A binder for this site on methylmalonyl-CoA epimerase has to cover nonpolar side chains while accommodating the acidic and basic groups scattered among them. The surface combines helices, strands and loops, and any polar group buried there needs a partner to replace the water it loses. Every structure and outcome here reflects a structure prediction model's view of the interface, and none is a laboratory measurement.

Target sequence: MTIDHVAIVVKDLDATLRFYTETLGFTELYREVIYDQGVEAVGLKAGDSSVELLLPLNETSPVARYRGDAATKLHHTAYRVADIEAALRALKEKGVALIDERPRRGAHGNLIAFLHPKSTGGVLIELCQPSRTRSPE

Starting minibinder: SEEDEEVFEEMKELLREFMRRNPRSSNARKARLFLEMMEEGDPELGYLLAHQYEKENPEFREFFRRN

The two are predicted to dock like this:
């Protein structure tokens, strides 16, 4: 299990992006608007992992309310697993509260599942299994 | 903010009503988890998650459309 990404909700995407790219030297991987999530997302390369900056599309969205007046707020951490169904079974057997008892579809074709923050000390944790869906050809 | 507090109270009531009217739904477990988070943990995060799962769950989506 390794860190796949860290997602951070931001208030000022341009300023935060400049800090990460120009001051910290991160490289932009992708930029997309995700209407279903109500955010614009920018992925930044951090070795084999990434930092994902999320800008709420409007002030009344649930993501904006979650961030509140803060300049930034941690949204979740995500950990890469080889077999998400086996990982979820093992966590359930250990008494970890699961928001998702079964994997569901996430971004970029990944399978994901969230743990309940009551079991993690208040942090939203995502497990993700990278898509193995390759072209049949 | 005061507007956020009213919105959070409305969501908590929706979750309570969902559980009361749908006690045997498999989604009652999720509703309880979100309500617990809002009442005893992080109401902003619980609100975000409830809306996220509403979009992905037809039973929640239909119920929440009624307000």
């Amino acid at each position: 299990m390794t860190i796949d990404h860290v997602a951070i909700v931001v208030k000022d995407l341009d300023a935060t992006l400049r800090f990460y790219t120009e001051t910290l030297g991160f490289t932009e991987l992708y930029r997309e608007v995700i209407y279903d999530q109500g955010v614009e997302a920018v992925g930044l390369k951090a070795g084999d992992s990434s930092v994902e900056l999320l800008l709420p599309l409007n002030e009344t969205s649930p993501v904006a309310r979650y961030r509140g007046d803060a300049a930034t707020k941690l949204h979740h951490t995500a950990y890469r697993v080889a077999d998400i169904e086996a990982a979820l079974r093992a966590l359930k057997e250990k008494g970890v509260a699961l928001i998702d008892e079964r994997p569901r579809r996430g971004a970029h074709g990944n399978l994901i599942a969230f743990l309940h923050p009551k079991s993690t000390g208040g942090v939203l944790i995502e497990l993700c299994q990278p898509s193995r869906t390759r072209s049949p050809e | 903010s005061e507007e956020d507090e009213e919105v959070f109270e409305e969501m908590k009531e929706l979750l309570r009503e969902f559980m009361r009217r749908n006690p045997r739904s498999s989604n009652a477990r999720k509703a309880r988890l979100f309500l617990e988070m809002m009442e005893e943990g992080d109401p902003e995060l619980g609100y975000l998650l409830a809306h996220q799962y509403e979009k992905e769950n037809p039973e929640f989506r239909e119920f929440f459309r009624r307000n």

In this first baseline, binder helix 1 offers D4 to target R65. Helix 2 runs along target L98 to E101 and H116 to K118. Helix 3 lays leucines against target P62, V63, Y66 and L124, and reaches target D100 and R104 with polar groups. All swaps are in the binder, and each variant is built on the current baseline.

Variant L45Q/H51W lowers predicted affinity relative to the baseline. Binder L45 lies against target Y66, P117 and L124, and glutamine keeps Y66 and P117 but loses L124. Tryptophan at 51 retains target P62 and adds Q37. A polar amide in a nonpolar patch is a plausible cost, though the tryptophan may also contribute.

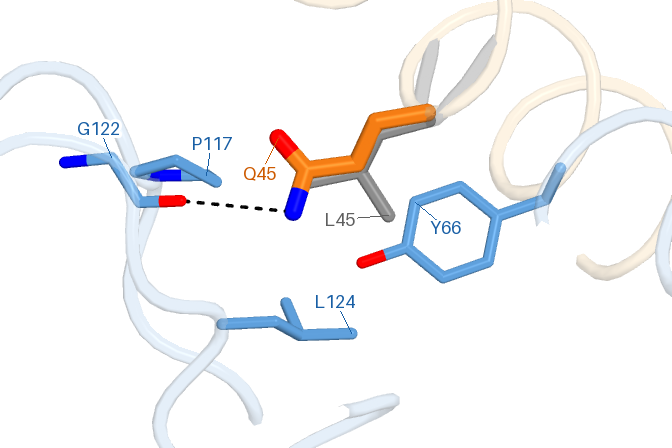
L45Q beside target Y66, P117 and L124, with the old side chain gray, the new one orange and target residues blue. Here and below, any dashes link polar atoms that lie close in one sampled model; the text goes by what most predictions agree on, which may be fewer bonds.

Following D4E/D42M/L48F/K55I, the complex shows impaired predicted binding, and the model cannot place the binder reliably. In the baseline, binder L48 nestles among target P62, V63, Y66 and H75, where a rigid ring may fit poorly. Isoleucine also cannot make the hydrogen bond from binder K55 to the backbone of target D36. D4E preserves charge, and binder D42 only grazes the target, but no swap is isolated.

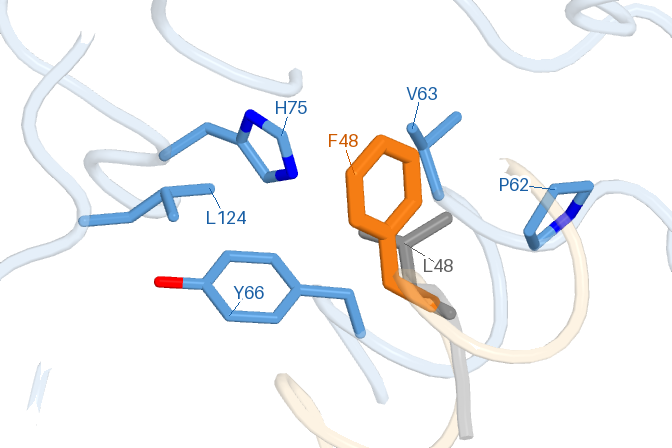
L48F with target P62, V63, Y66 and H75.

With R29Q/K30R/L33F/H51T, the binder is predicted to be much looser than the baseline, and its position is uncertain. Binder R29 normally hydrogen-bonds to the backbone of target L98 and I99 and forms a salt bridge with E101. Glutamine is shorter and neutral, so it probably cannot do both jobs. The other swaps alter positions near target I99, H116 and P62, and their shares are unknown.

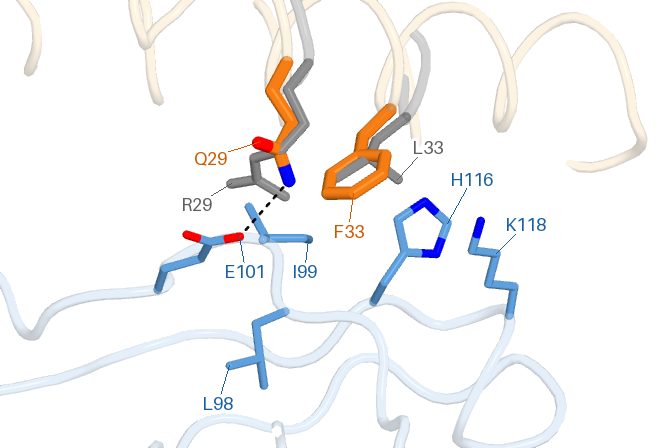
L33F and R29Q with target L98, I99, E101 and H116.

Variant E3Q/L33G sharply decreases computed affinity and yields no dependable complex. Binder E3 only brushes target R65, whereas L33 rests against target H116 and hydrogen-bonds to it through the backbone. Glycine removes the side chain and tends to destabilize helices, making it the likelier cause.

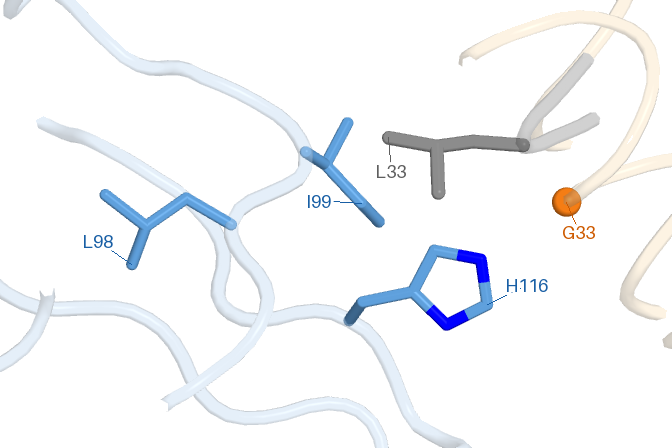
L33G with target L98, I99 and H116.

After L33E/Y47K/Y53H/E56A, modelled binding is severely impaired, with no settled arrangement of the chains. Binder Y53 had contacted target I99 and hydrogen-bonded to D100 and R104, while E56 paired with R104. Histidine has less reach and alanine has no charge. Charges also replace binder L33, against target H116, and Y47, against target P62 and R65, so several losses may add up.

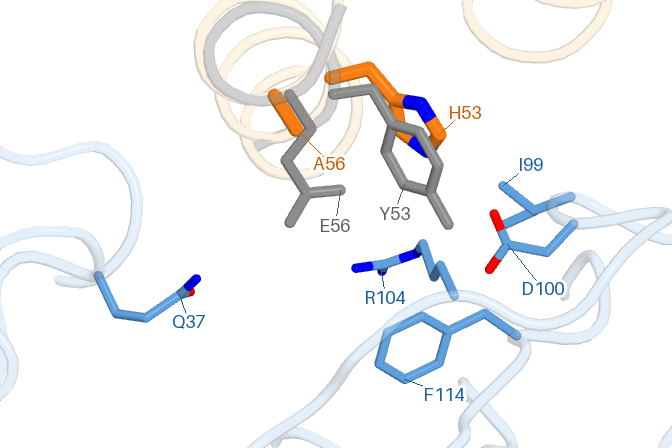
Y53H and E56A, laid onto the earlier design's pose, with target I99, D100 and R104.

The pair K30H/H51L gives a far looser predicted binder, which the model cannot dock with confidence. Binder K30 sits at the fringe of target I99 and D100, and H51 touches P62. Histidine gives up most of the positive charge near D100, but these modest contacts do not explain so large a drop.

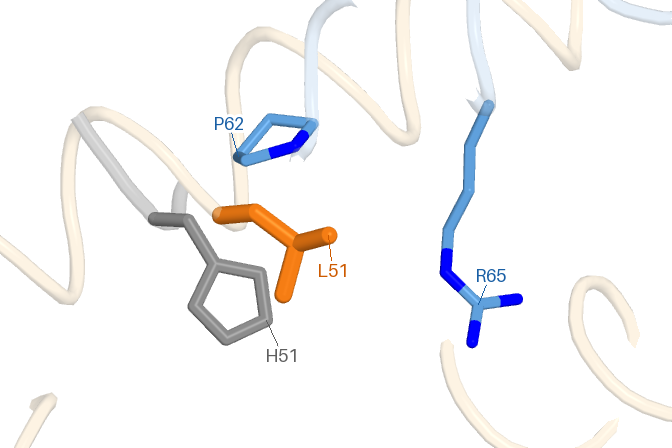
H51L with target P62 and R65.

Variant E44K/H51S increases predicted affinity and becomes the baseline. Binder E44 lay against target R65 and Y66, and lysine keeps only Y66. Serine at 51 still touches target P62. No contact is gained, so the cause is unclear. A small polar residue may suit position 51, given that tryptophan, threonine and leucine all appear in weaker variants, but none is tested alone.

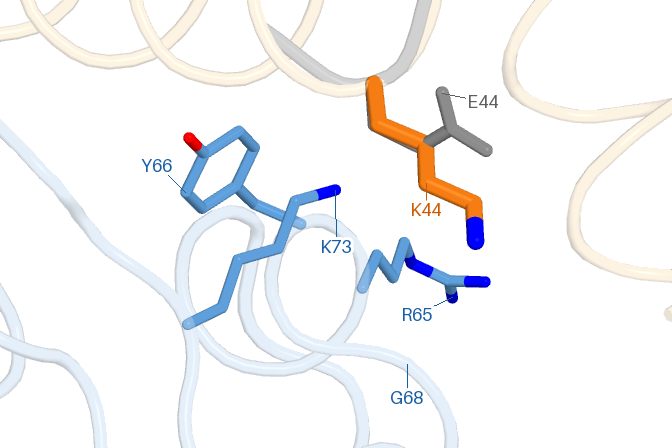
E44K with target R65, Y66 and K73.

Following E36D/L48Q, computed binding is greatly impaired and the placement becomes unreliable. Aspartate shortens the reach of the binder acid that pairs with target K118. Glutamine puts a polar group where binder L48 fills the space among target P62, V63, Y66 and H75. Burying that amide is probably costly, though the two effects cannot be separated.

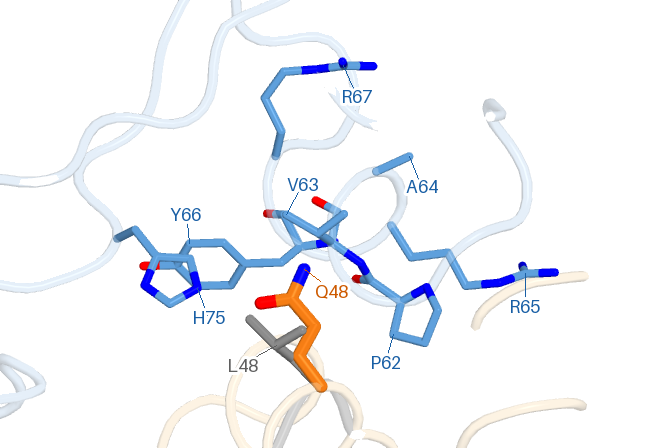
L48Q, laid onto the earlier design's pose, with target P62, V63, Y66 and H75.

With D4E/K30R/P43L/N57D, the binder is predicted to be tighter, and all four swaps carry forward. Where lysine hardly reached the target, binder R30 hydrogen-bonds to the backbone of target I99 and forms a salt bridge with D100. Arginine's broad guanidinium group suits such neighboring acceptors. Binder E4 keeps the bridge to target R65, while L43 and D57 make no lasting contact.

Elsewhere, binder K44 gains a hydrogen bond to the backbone of target R65, binder L49 and Y53 meet target F114, and binder R32 no longer sits near the like charge of target K118. R30 is an attractive explanation, but the gain belongs to the set. D4E and K30R each appeared earlier in a weaker variant, which shows how little a group's outcome says about one member.

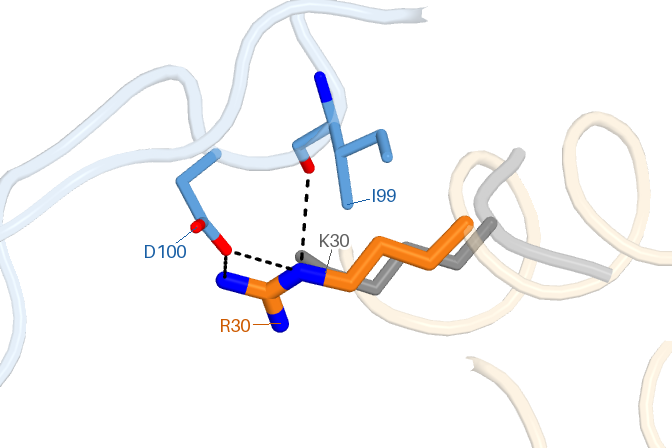
K30R with target I99 and D100.

Variant S26E/L33Y raises predicted affinity again and is the new baseline. Binder Y33 keeps contact with target H116 and extends to L98, although the backbone hydrogen bond to H116 is lost. Position 26 stays clear of the target, so the ring's wider coverage is the likelier benefit. The earlier phenylalanine at 33 came with other swaps, including the loss of R29, and does not argue against a ring here.

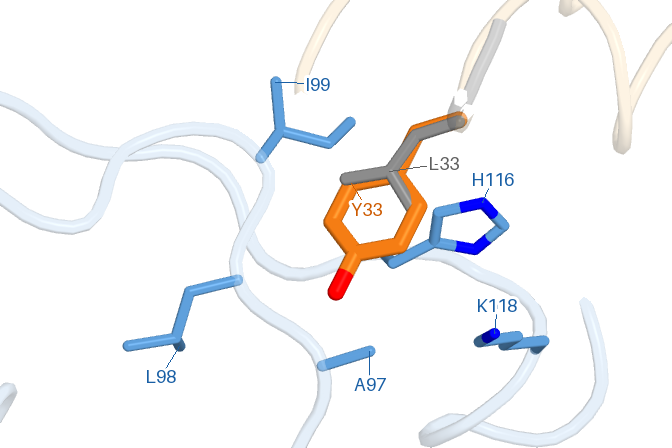
L33Y with target L98, I99 and H116.

After L45N/L48R/L49I/K55R, modelled binding deteriorates badly, with no trustworthy pose. Binder L45, L48 and L49 form a nonpolar face against target residues including V63, Y66, F114 and L124. Asparagine and arginine would bury an amide and a charge there, and isoleucine changes the face's shape. Binder K55 now only skims target D36, so its swap probably matters less.

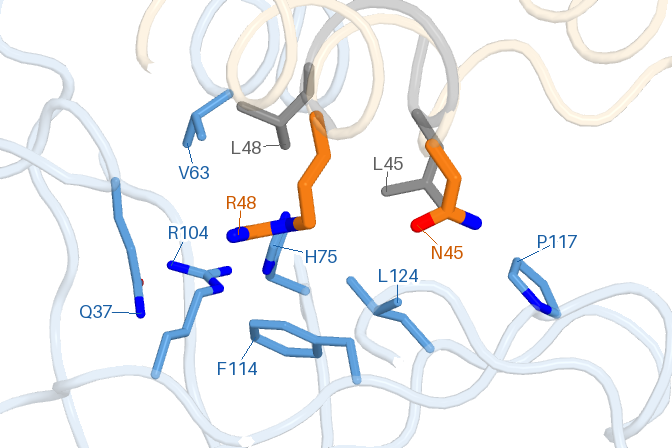
L48R and L45N with target V63, H75, P117 and L124.

The pair F8D/K55N makes a much looser predicted binder with an unresolved position. Binder F8 lies against target R65 in the baseline. Aspartate might seem a natural partner for arginine, but it removes a broad nonpolar surface that may also support the binder's own fold. Asparagine at 55 alters only a marginal contact with target D36.

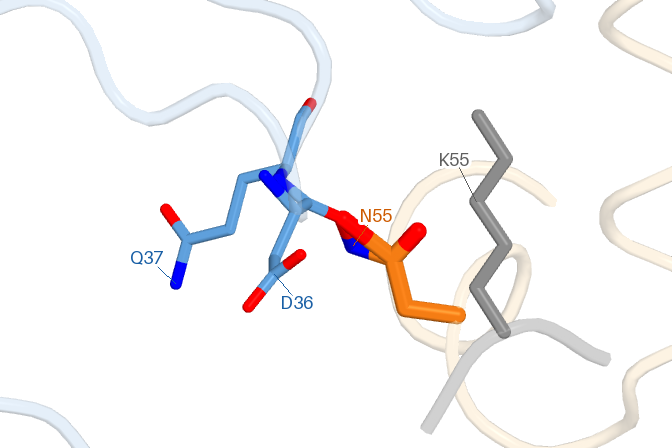
K55N with target D36 and Q37.

Variant E3V/E4T/L49F/Y53F greatly decreases computed affinity, and no credible complex emerges. Binder E3 and E4 both form salt bridges with target R65 in the baseline, and neither replacement can. Phenylalanine at 53 lacks the hydroxyl for hydrogen bonding to target D100 and R104, while at 49 it may crowd target F114 and L124. Any of these could contribute.

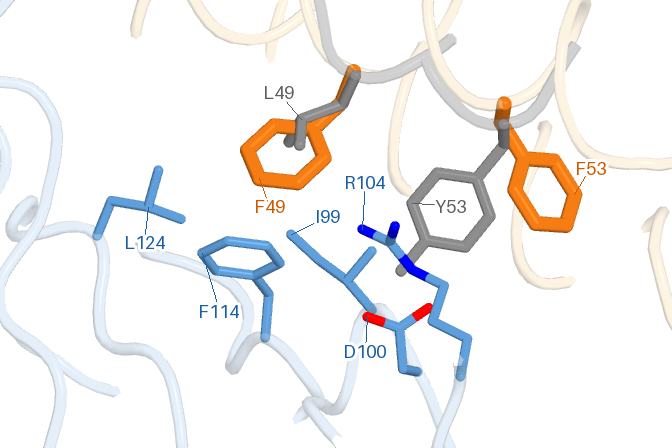
L49F and Y53F with target D100, R104, F114 and L124.

Following F8D/E56Q, predicted binding is heavily impaired. Binder D8 loses the contact with target R65, and Q56 loses the salt bridge to target R104. The bridges from binder E3 and E4 to R65 also disappear, as does the contact of binder Y33 with target L98. Both variants containing F8D fall steeply, suggesting that the ring helps hold helix 1 in place.

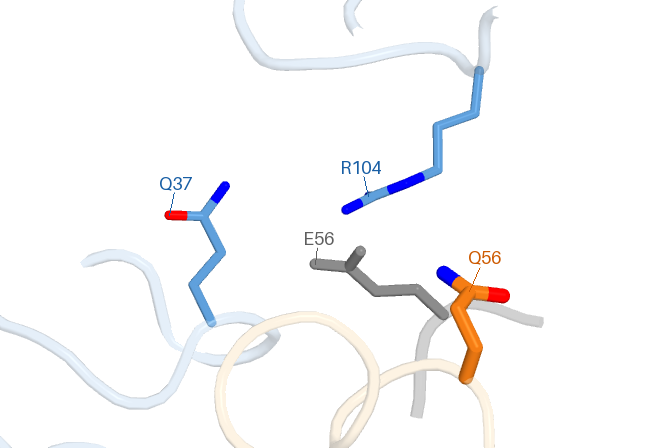
E56Q with target Q37 and R104.

With E4Y/V7E/R29H/Q52W, the binder is predicted to be looser than the baseline. Binder H29 still touches target E101 and hydrogen-bonds to the L98 backbone, but loses the salt bridge and the bond to I99. Binder Y4 trades charge pairing with target R65 for simple contact, while E7 and F8 fail to engage it. Binder W52 gains contact with target F114 and a hydrogen bond to Q37, apparently too little to offset the losses.

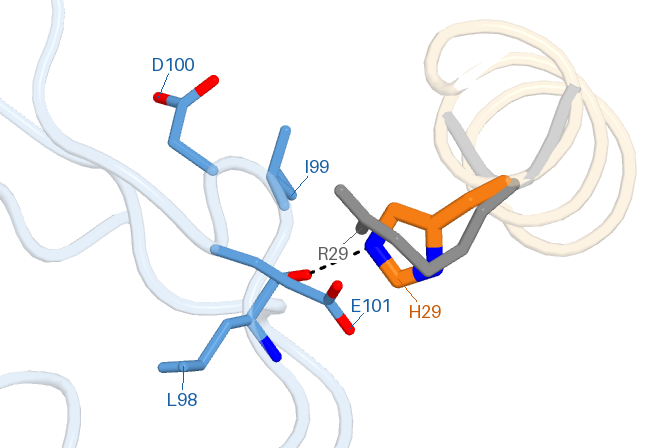
R29H with target L98, I99 and E101.

Variant K44L/E56Q decreases modelled affinity. Leucine retains target Y66 but loses lysine's hydrogen bond to the R65 backbone, and binder E3 and F8 also let go of R65. This time binder Q56 touches target D36 and hydrogen-bonds to R104, though without charge pairing. The drop is milder than with F8D/E56Q, consistent with F8D doing much of that damage.

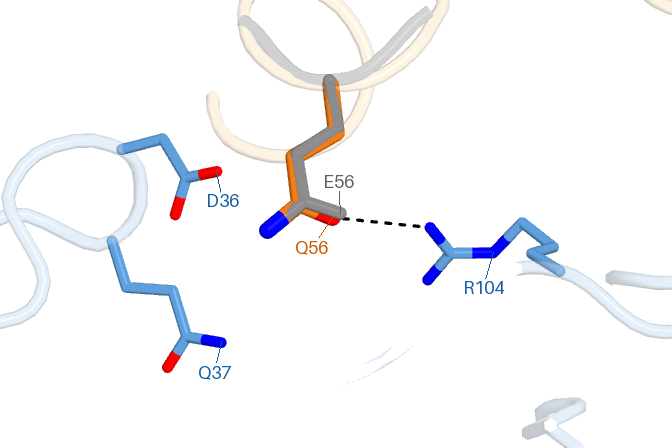
E56Q with target D36, Q37 and R104.

After F34Y/M37L/L48F/L49Y, predicted binding is far weaker and the docking is uncertain. Binder F34 had covered target I99, and M37 had covered H116 and P117, so both swaps alter established contacts. Rings at 48 and 49 add bulk against target V63, H75 and L124, and may overfill space that leucine suits.

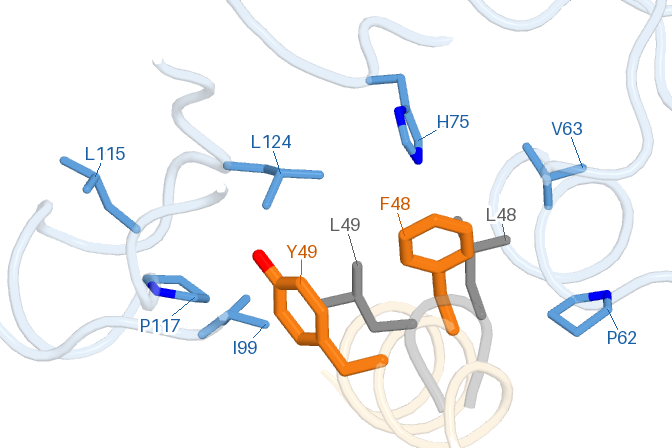
L48F and L49Y with target P62, V63, H75 and L124.

The best design carries D4E/S26E/K30R/L33Y/P43L/E44K/H51S/N57D. It is predicted to bind far better than the start, with a confidently modelled interface.

Final sequence: SEEEEEVFEEMKELLREFMRRNPRSENARRARYFLEMMEEGDLKLGYLLASQYEKEDPEFREFFRRN

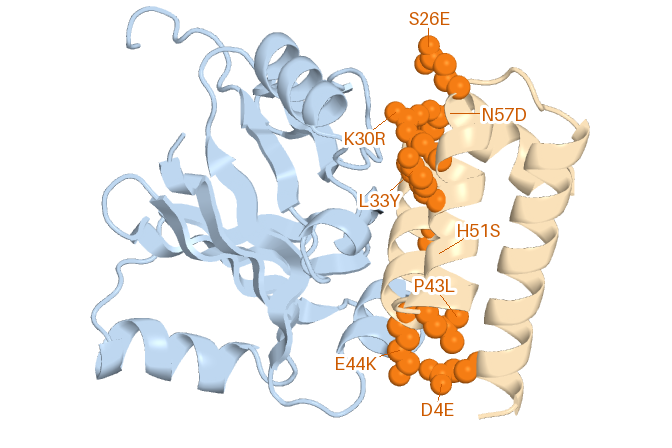
The final complex, with the target pale blue, the binder pale orange and side chains that differ from the start as orange spheres.

The predictions favor a nonpolar center of binder leucines at 45, 48 and 49, facing target P62, V63, Y66, H75, F114 and L124. Beside it, binder Y33, F34 and M37 cover target L98, I99, H116 and P117. Arginines at 29 and 30 suit the backbone and acids of the target's L98 to E101 loop, and binder Y53 links target D100 and R104 through its hydroxyl.

Around the rim, the predictions favor binder glutamates at 3 and 4 for target R65, at 36 for K118 and at 56 for R104. Target R65 also takes the rings of binder F8 and Y47 and a backbone hydrogen bond from K44, with a small serine at 51 beside target P62. They disfavor polar or aromatic replacements for the central leucines, glycine at 33, aspartate at 8, and the loss of rim salt bridges. Because every variant combines swaps, these preferences remain inferences about individual positions.